User: The target is a bacterial DUF91 domain-containing protein.

Target sequence: MSKKETWRTRKYWSEVGGMLIEEFIAVKGSKASGKRLIDGLIILGEEHKIYEGKTYDIEGKDVIIVQTKAYRIGMYLLGQAYFSQYLIKNHKPKSIKSVAICSKNDEVISQIANTHNVEIVVISDNDYDQKHDVEKYKVD

Starting binder sequence: SARRRLERALRRLRRRARRAAQALMARFQQARRNPGPDVLEQDRQLLRESSRLSDEFRRAEQRILAQ

Predicted complex (target, then binder):
């Protein structure tokens, strides 16, 4: 994630709570296929901490997928958020909420997102709070 | 006027973008309902296409607005 994506992801996380794993490893890499990362996975009911670049046992947990772009939502972010649900289902969580964070909404894309279980969250440049622009390194 | 031409061009582009987005989501749903032998690769191909189309529509919009 870029710096502009990271502070948006962390701002959202600060409002919803739980454990945040940035660049969550949804599919481990193999010879045939590269690994698949999700910008952020929030695991509810866990310690309020940030981790980066790992997987975690989410079986039976309520989770929030967070995919973030620092620009207007388009087909790519919609596709990422939708596809990520399919990847996370293989980990057998109790529930999945898929969130696409963008800097600006698009009425057409958001109508399509709503019919595909993708929630749009707008966090504009005006919502910037320096406390969320902390160095990307893990807290722990 | 130039403003009216600009507005018509943007409306046409947005209609094309809507149709493309709807078609992509239908393809995601179909792949989920009727997975082929390599469903993960199918979804990767659809994501690459969505990225390409998103970039193309964004650039086309920028060209229209720069007129």

Advisor: Every binding outcome here is a prediction drawn from a modeled interface, so structures and results alike are computed, not measured.

User: What does S50A, in the binder's second helix, do?

Advisor: Predicted affinity rises. Both serine and alanine rest against the target's M75, so the contact is kept and the hydroxyl is removed. A small nonpolar side chain probably suits the greasy methionine better than a polar one. A50 becomes part of the parent sequence, on which the next change is made.

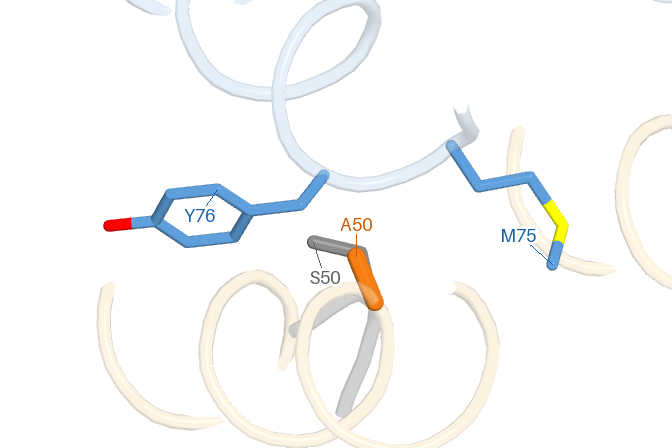
S50A beside target M75 and Y76, with the old side chain in gray, the new one in orange and target residues in blue. Here and below, any dashes link polar atoms that lie close in one sampled model; the discussion ignores those that don't recur across predictions.

User: What about F28L, in the first helix?

Advisor: That brings a large predicted loss. F28 lies against G79, Y82 and F83 on a target helix. With leucine, the calculation cannot place the binder reliably, so there are no new contacts to compare. The flat ring plausibly covers the space over the glycine and meets the aromatic neighbors in a way leucine cannot. F28 stays.

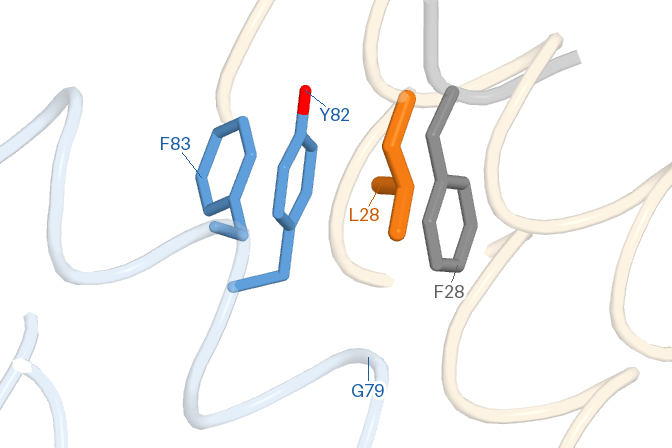
F28L with target G79, Y82 and F83.

User: How does A17Q fare, earlier in that helix?

Advisor: It is expected to help. A17 only grazes the target's M75 and V108, whereas glutamine settles against V108. The longer side chain seems to close a gap, with its methylene groups offering a surface for the valine. Q17 is carried forward.

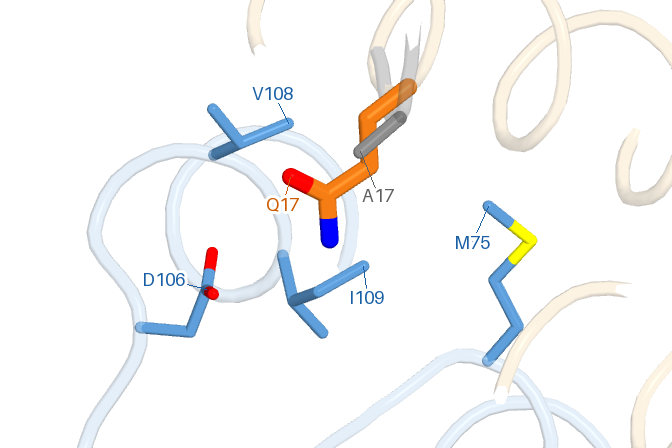
A17Q with target M75, D106, V108 and I109.

User: And A21L, one turn along?

Advisor: Predicted affinity falls sharply. A21 touches the target's M75, and leucine reaches L78, I109 and I112 as well. Far away, however, a backbone hydrogen bond between binder L40 and target R36 disappears. Leucine may be too bulky here and shift the whole binder, even though its chemistry matches these hydrophobic neighbors. The parent sequence keeps A21.

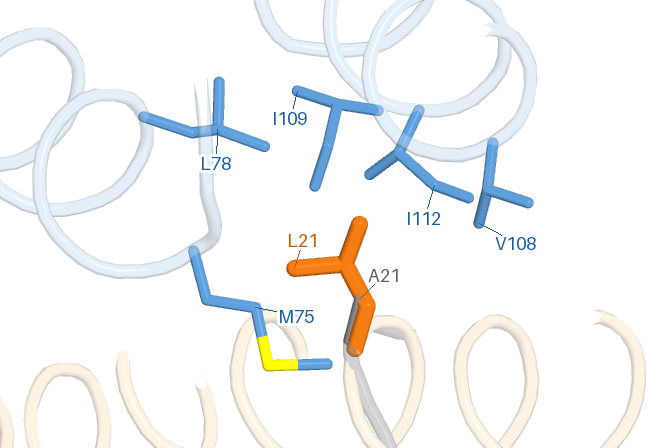
A21L among target M75, L78, V108, I109 and I112.

User: What happens with S54D, in the second helix?

Advisor: This step gives a large predicted gain. Serine hardly reaches the target's G74, M75 and Y76. Aspartate sits against G74 and M75 and hydrogen-bonds to the backbone of M75 and Y76. A target helix begins here, and the exposed backbone NH groups at a helix start welcome a negative charge, so D54 probably caps it.

Elsewhere, binder Q17 gains a hydrogen bond to target D106, and binder A50 takes over from S51 against target Y76. Binder L40 loses its contact with target V27 and its backbone hydrogen bond with R36. D54 joins the parent sequence.

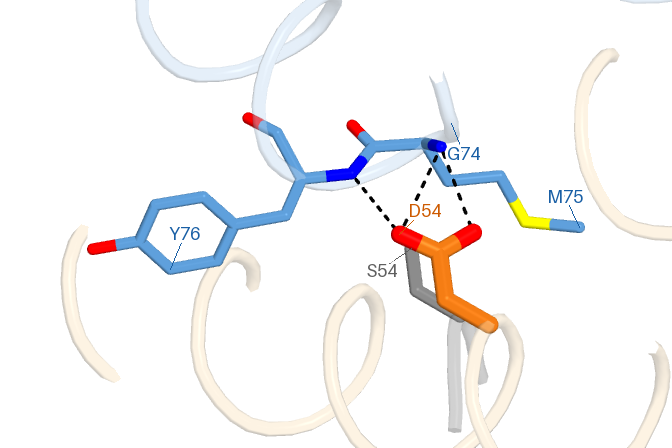
S54D beside target G74, M75 and Y76.

User: What does Q17L do in the first helix?

Advisor: Predicted affinity is about the same. Leucine keeps the contact with the target's V108 but cannot hydrogen-bond to D106. This suggests that reaching V108 matters more at this position than the polar bond does. Q17 remains.

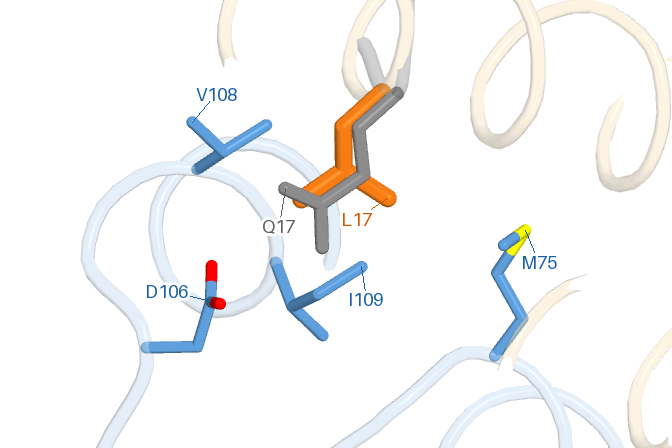
Q17L with target M75, D106, V108 and I109.

User: How about A21V?

Advisor: The calculation has no real preference. Valine keeps alanine's contact with the target's M75 and adds I109 and I112, to no clear benefit. Taken with the leucine result, the site appears to have room for a short branched side chain but not a longer one. A21 is retained.

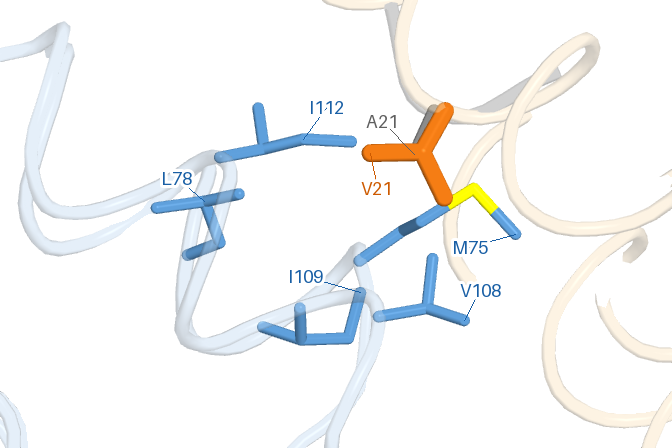
A21V among target M75, L78, V108, I109 and I112.

User: What comes of reversing a charge with E61R, late in the second helix?

Advisor: Predicted affinity holds level. E61 forms a salt bridge with R72 in a target loop. Arginine instead lies against R72, bringing like charges together, but it also forms a salt bridge with target D106. The new attraction may offset both the repulsion and the lost pairing. The parent sequence keeps E61.

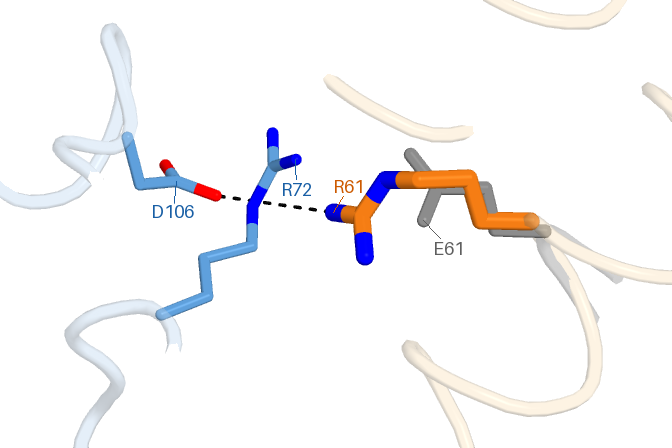
E61R with target R72 and D106.

User: And the opposite reversal, R18E, in the first helix?

Advisor: It is expected to make little difference. R18 leans on the target's V108 and hydrogen-bonds to Q111, while glutamate keeps only the V108 contact. The hydrogen bond apparently adds little, as is common where water can compete for the same groups. R18 stays.

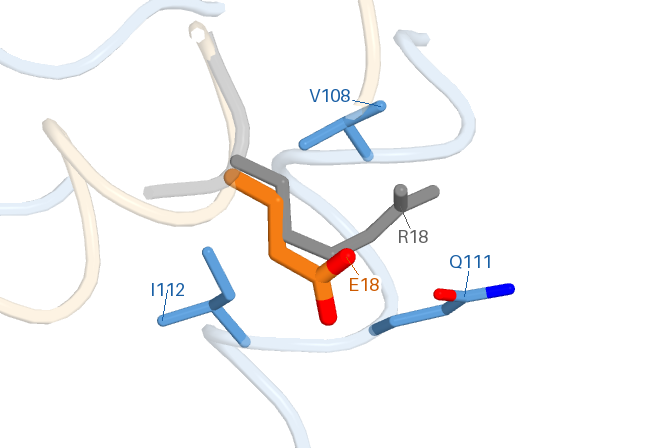
R18E near target V108, Q111 and I112.

User: What does D54N do in the second helix?

Advisor: It is strongly disfavored by the calculation. Asparagine still hydrogen-bonds to the backbone of target M75, but it loses the bond to Y76 and the close fit against G74 and M75. Binder S51 replaces A50 against target Y76, and binder L40 returns to target V27.

The two side chains are nearly the same size, but asparagine is neutral and has an NH2 donor in place of an acceptor oxygen. Since serine also does much worse, the charged carboxylate is probably what suits this helix start. D54 is kept.

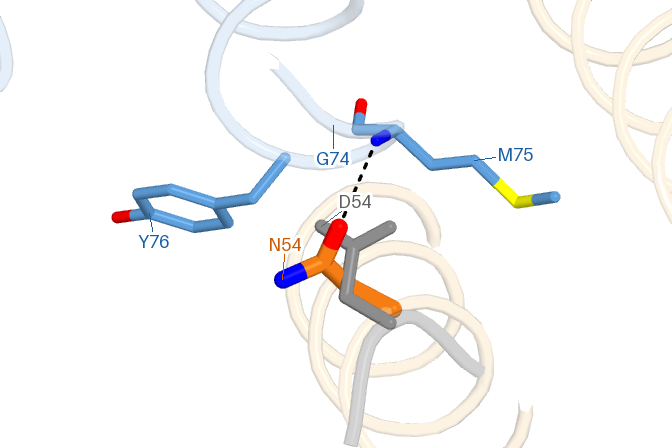
D54N beside target G74, M75 and Y76.

User: How does R32V fare, near the end of the first helix?

Advisor: Predicted affinity is higher. Arginine touches the target's Y86, while valine meets both F83 and Y86. Other binder residues gain contacts too: M25 with target G79, P35 with Y86, and V39 with F83. A nonpolar side chain in place of a long charged one likely lets this end of the binder settle onto the aromatic patch. V32 enters the parent sequence.

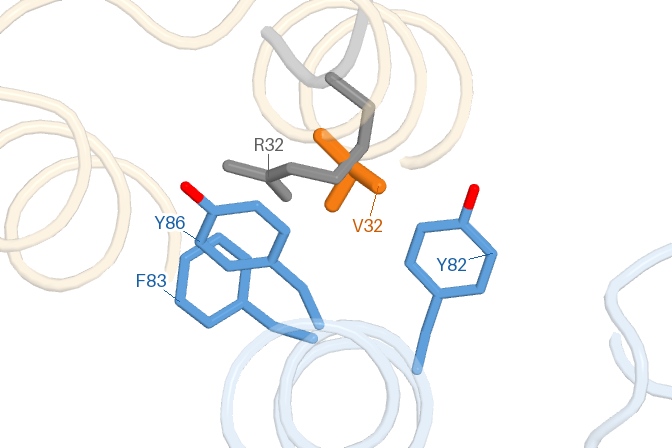
R32V with target Y82, F83 and Y86.

User: What about M25F, in the same helix?

Advisor: There is no clear predicted gain or loss. M25 contacts the target's L78, G79, Y82 and H116, and phenylalanine trades Y82 for M75 and I112. Meanwhile, target I112 switches from binder Q22 to A21, and binder F28 loses touch with target F83. The ring seems to rearrange the packing without improving it, so M25 remains.

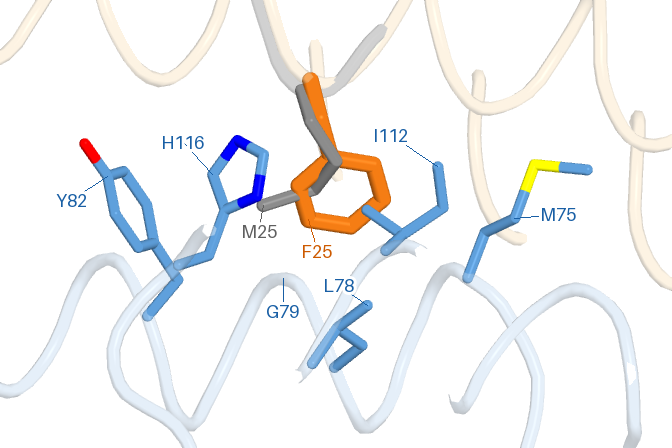
M25F among target M75, L78, G79, Y82, I112 and H116.

User: What is the effect of R44Y, in the second helix?

Advisor: Predicted affinity hardly moves. R44 hydrogen-bonds to the target's S33 and the backbone of G34, but it sits near the positive R36. Tyrosine gives up those bonds, lies against R36 and hydrogen-bonds to it. Relief from repulsion and the new contact may roughly repay what is lost. R44 stays.

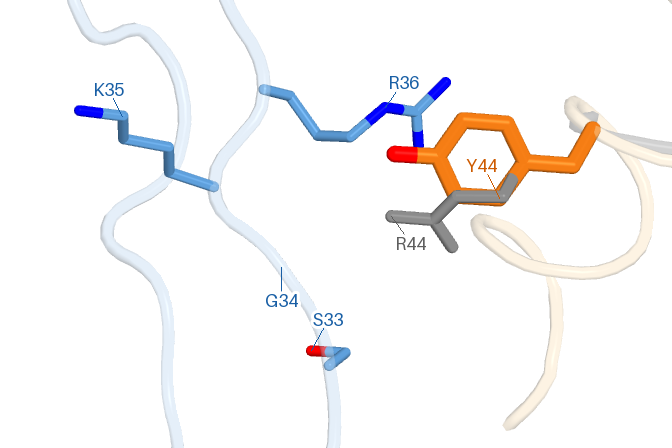
R44Y near target S33, G34, K35 and R36.

User: And R44D at the same position?

Advisor: This step is also neutral in the calculation. Aspartate replaces the bonds to target S33 and G34 with a salt bridge to R36, but the binder's D43 loses its own salt bridge to R36. The pairing simply moves to a neighbor, which may explain why matching the charge brings nothing extra. The parent sequence is unchanged.

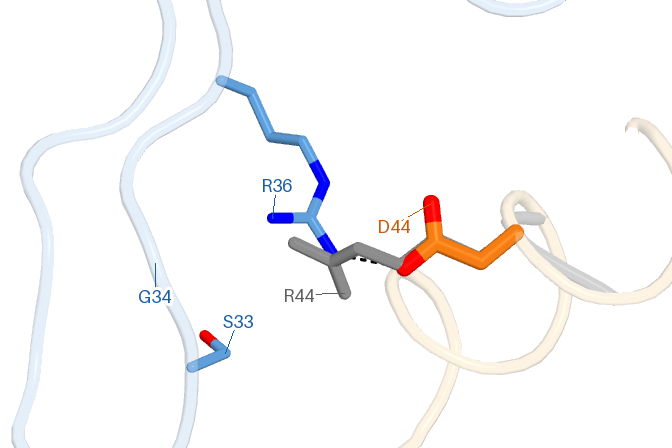
R44D near target S33, G34 and R36.

User: What does V32L do in the first helix?

Advisor: It leaves predicted affinity roughly where it is. Leucine touches the target's F83 and Y86 just as valine does, although binder M25 loses contact with target G79. This patch seems to accept either aliphatic side chain. V32 is retained.

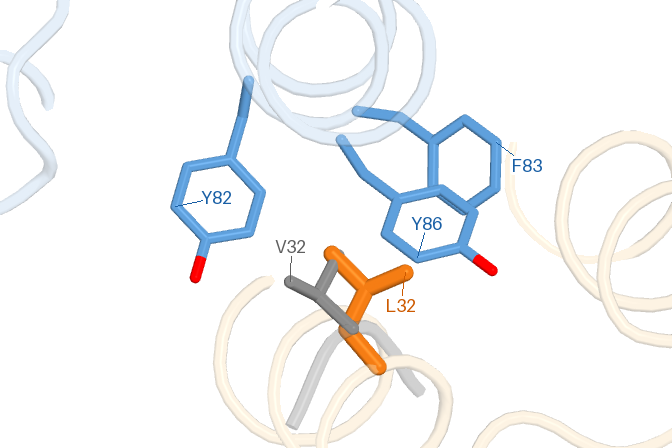
V32L with target Y82, F83 and Y86.

User: How about F57I, in the second helix?

Advisor: It is expected neither to help nor to hurt. F57 rests on the target's M75, whereas isoleucine makes no lasting contact with the target. Binder M25 picks up target M75 and I112 while leaving G79, and binder F28 loses target F83. The shift of M25 may compensate, but the contacts do not clearly explain the even result. F57 stays.

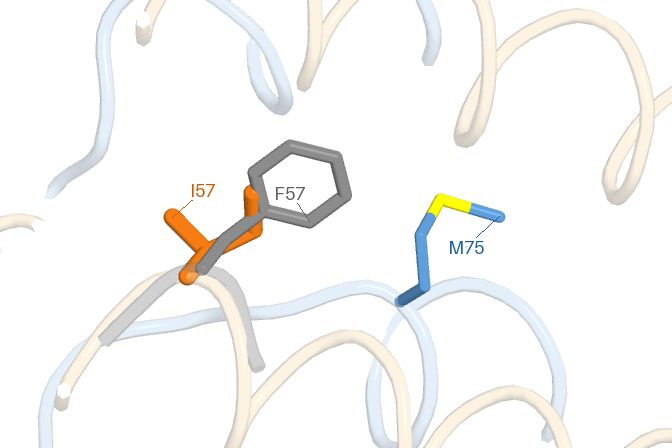
F57I beside target M75.

User: Which design comes out best overall?

Advisor: It is the one carrying A17Q, R32V, S50A and S54D. Its predicted affinity is far higher than that of the starting binder, and its interface is modeled with confidence.

Final sequence: SARRRLERALRRLRRRQRRAAQALMARFQQAVRNPGPDVLEQDRQLLREASRLDDEFRRAEQRILAQ

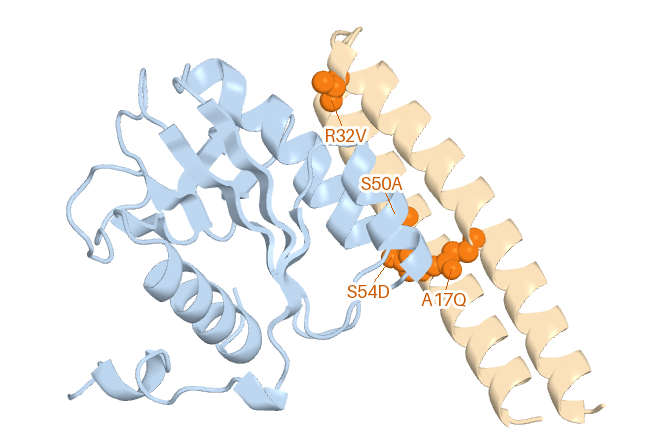
The whole final complex, with the target in pale blue, the binder in pale orange and the side chains that differ from the start as orange spheres.

User: What does this target want from a binder?

Advisor: The predictions favor a binder that covers the target's helical surface from M75 to Y86 with nonpolar side chains and offers a carboxylate to the backbone at its start. The clearest preferences are aspartate at binder position 54, bonding to the backbone of target M75 and Y76, and phenylalanine at binder position 28, over target G79, Y82 and F83.

Around these, the calculation favors alanine at binder position 50 and a small residue, alanine or valine, at 21, both against target M75. Binder position 17 does well with glutamine or leucine, long enough to reach target V108, and position 32 with valine or leucine against target F83 and Y86. The changes tried at binder positions 18, 25, 44, 57 and 61 make little predicted difference, even when they form a new salt bridge.

The predictions argue most strongly against leucine at binder positions 21 or 28 and against serine or asparagine at 54. They also disfavor serine at 50, alanine at 17 and arginine at 32.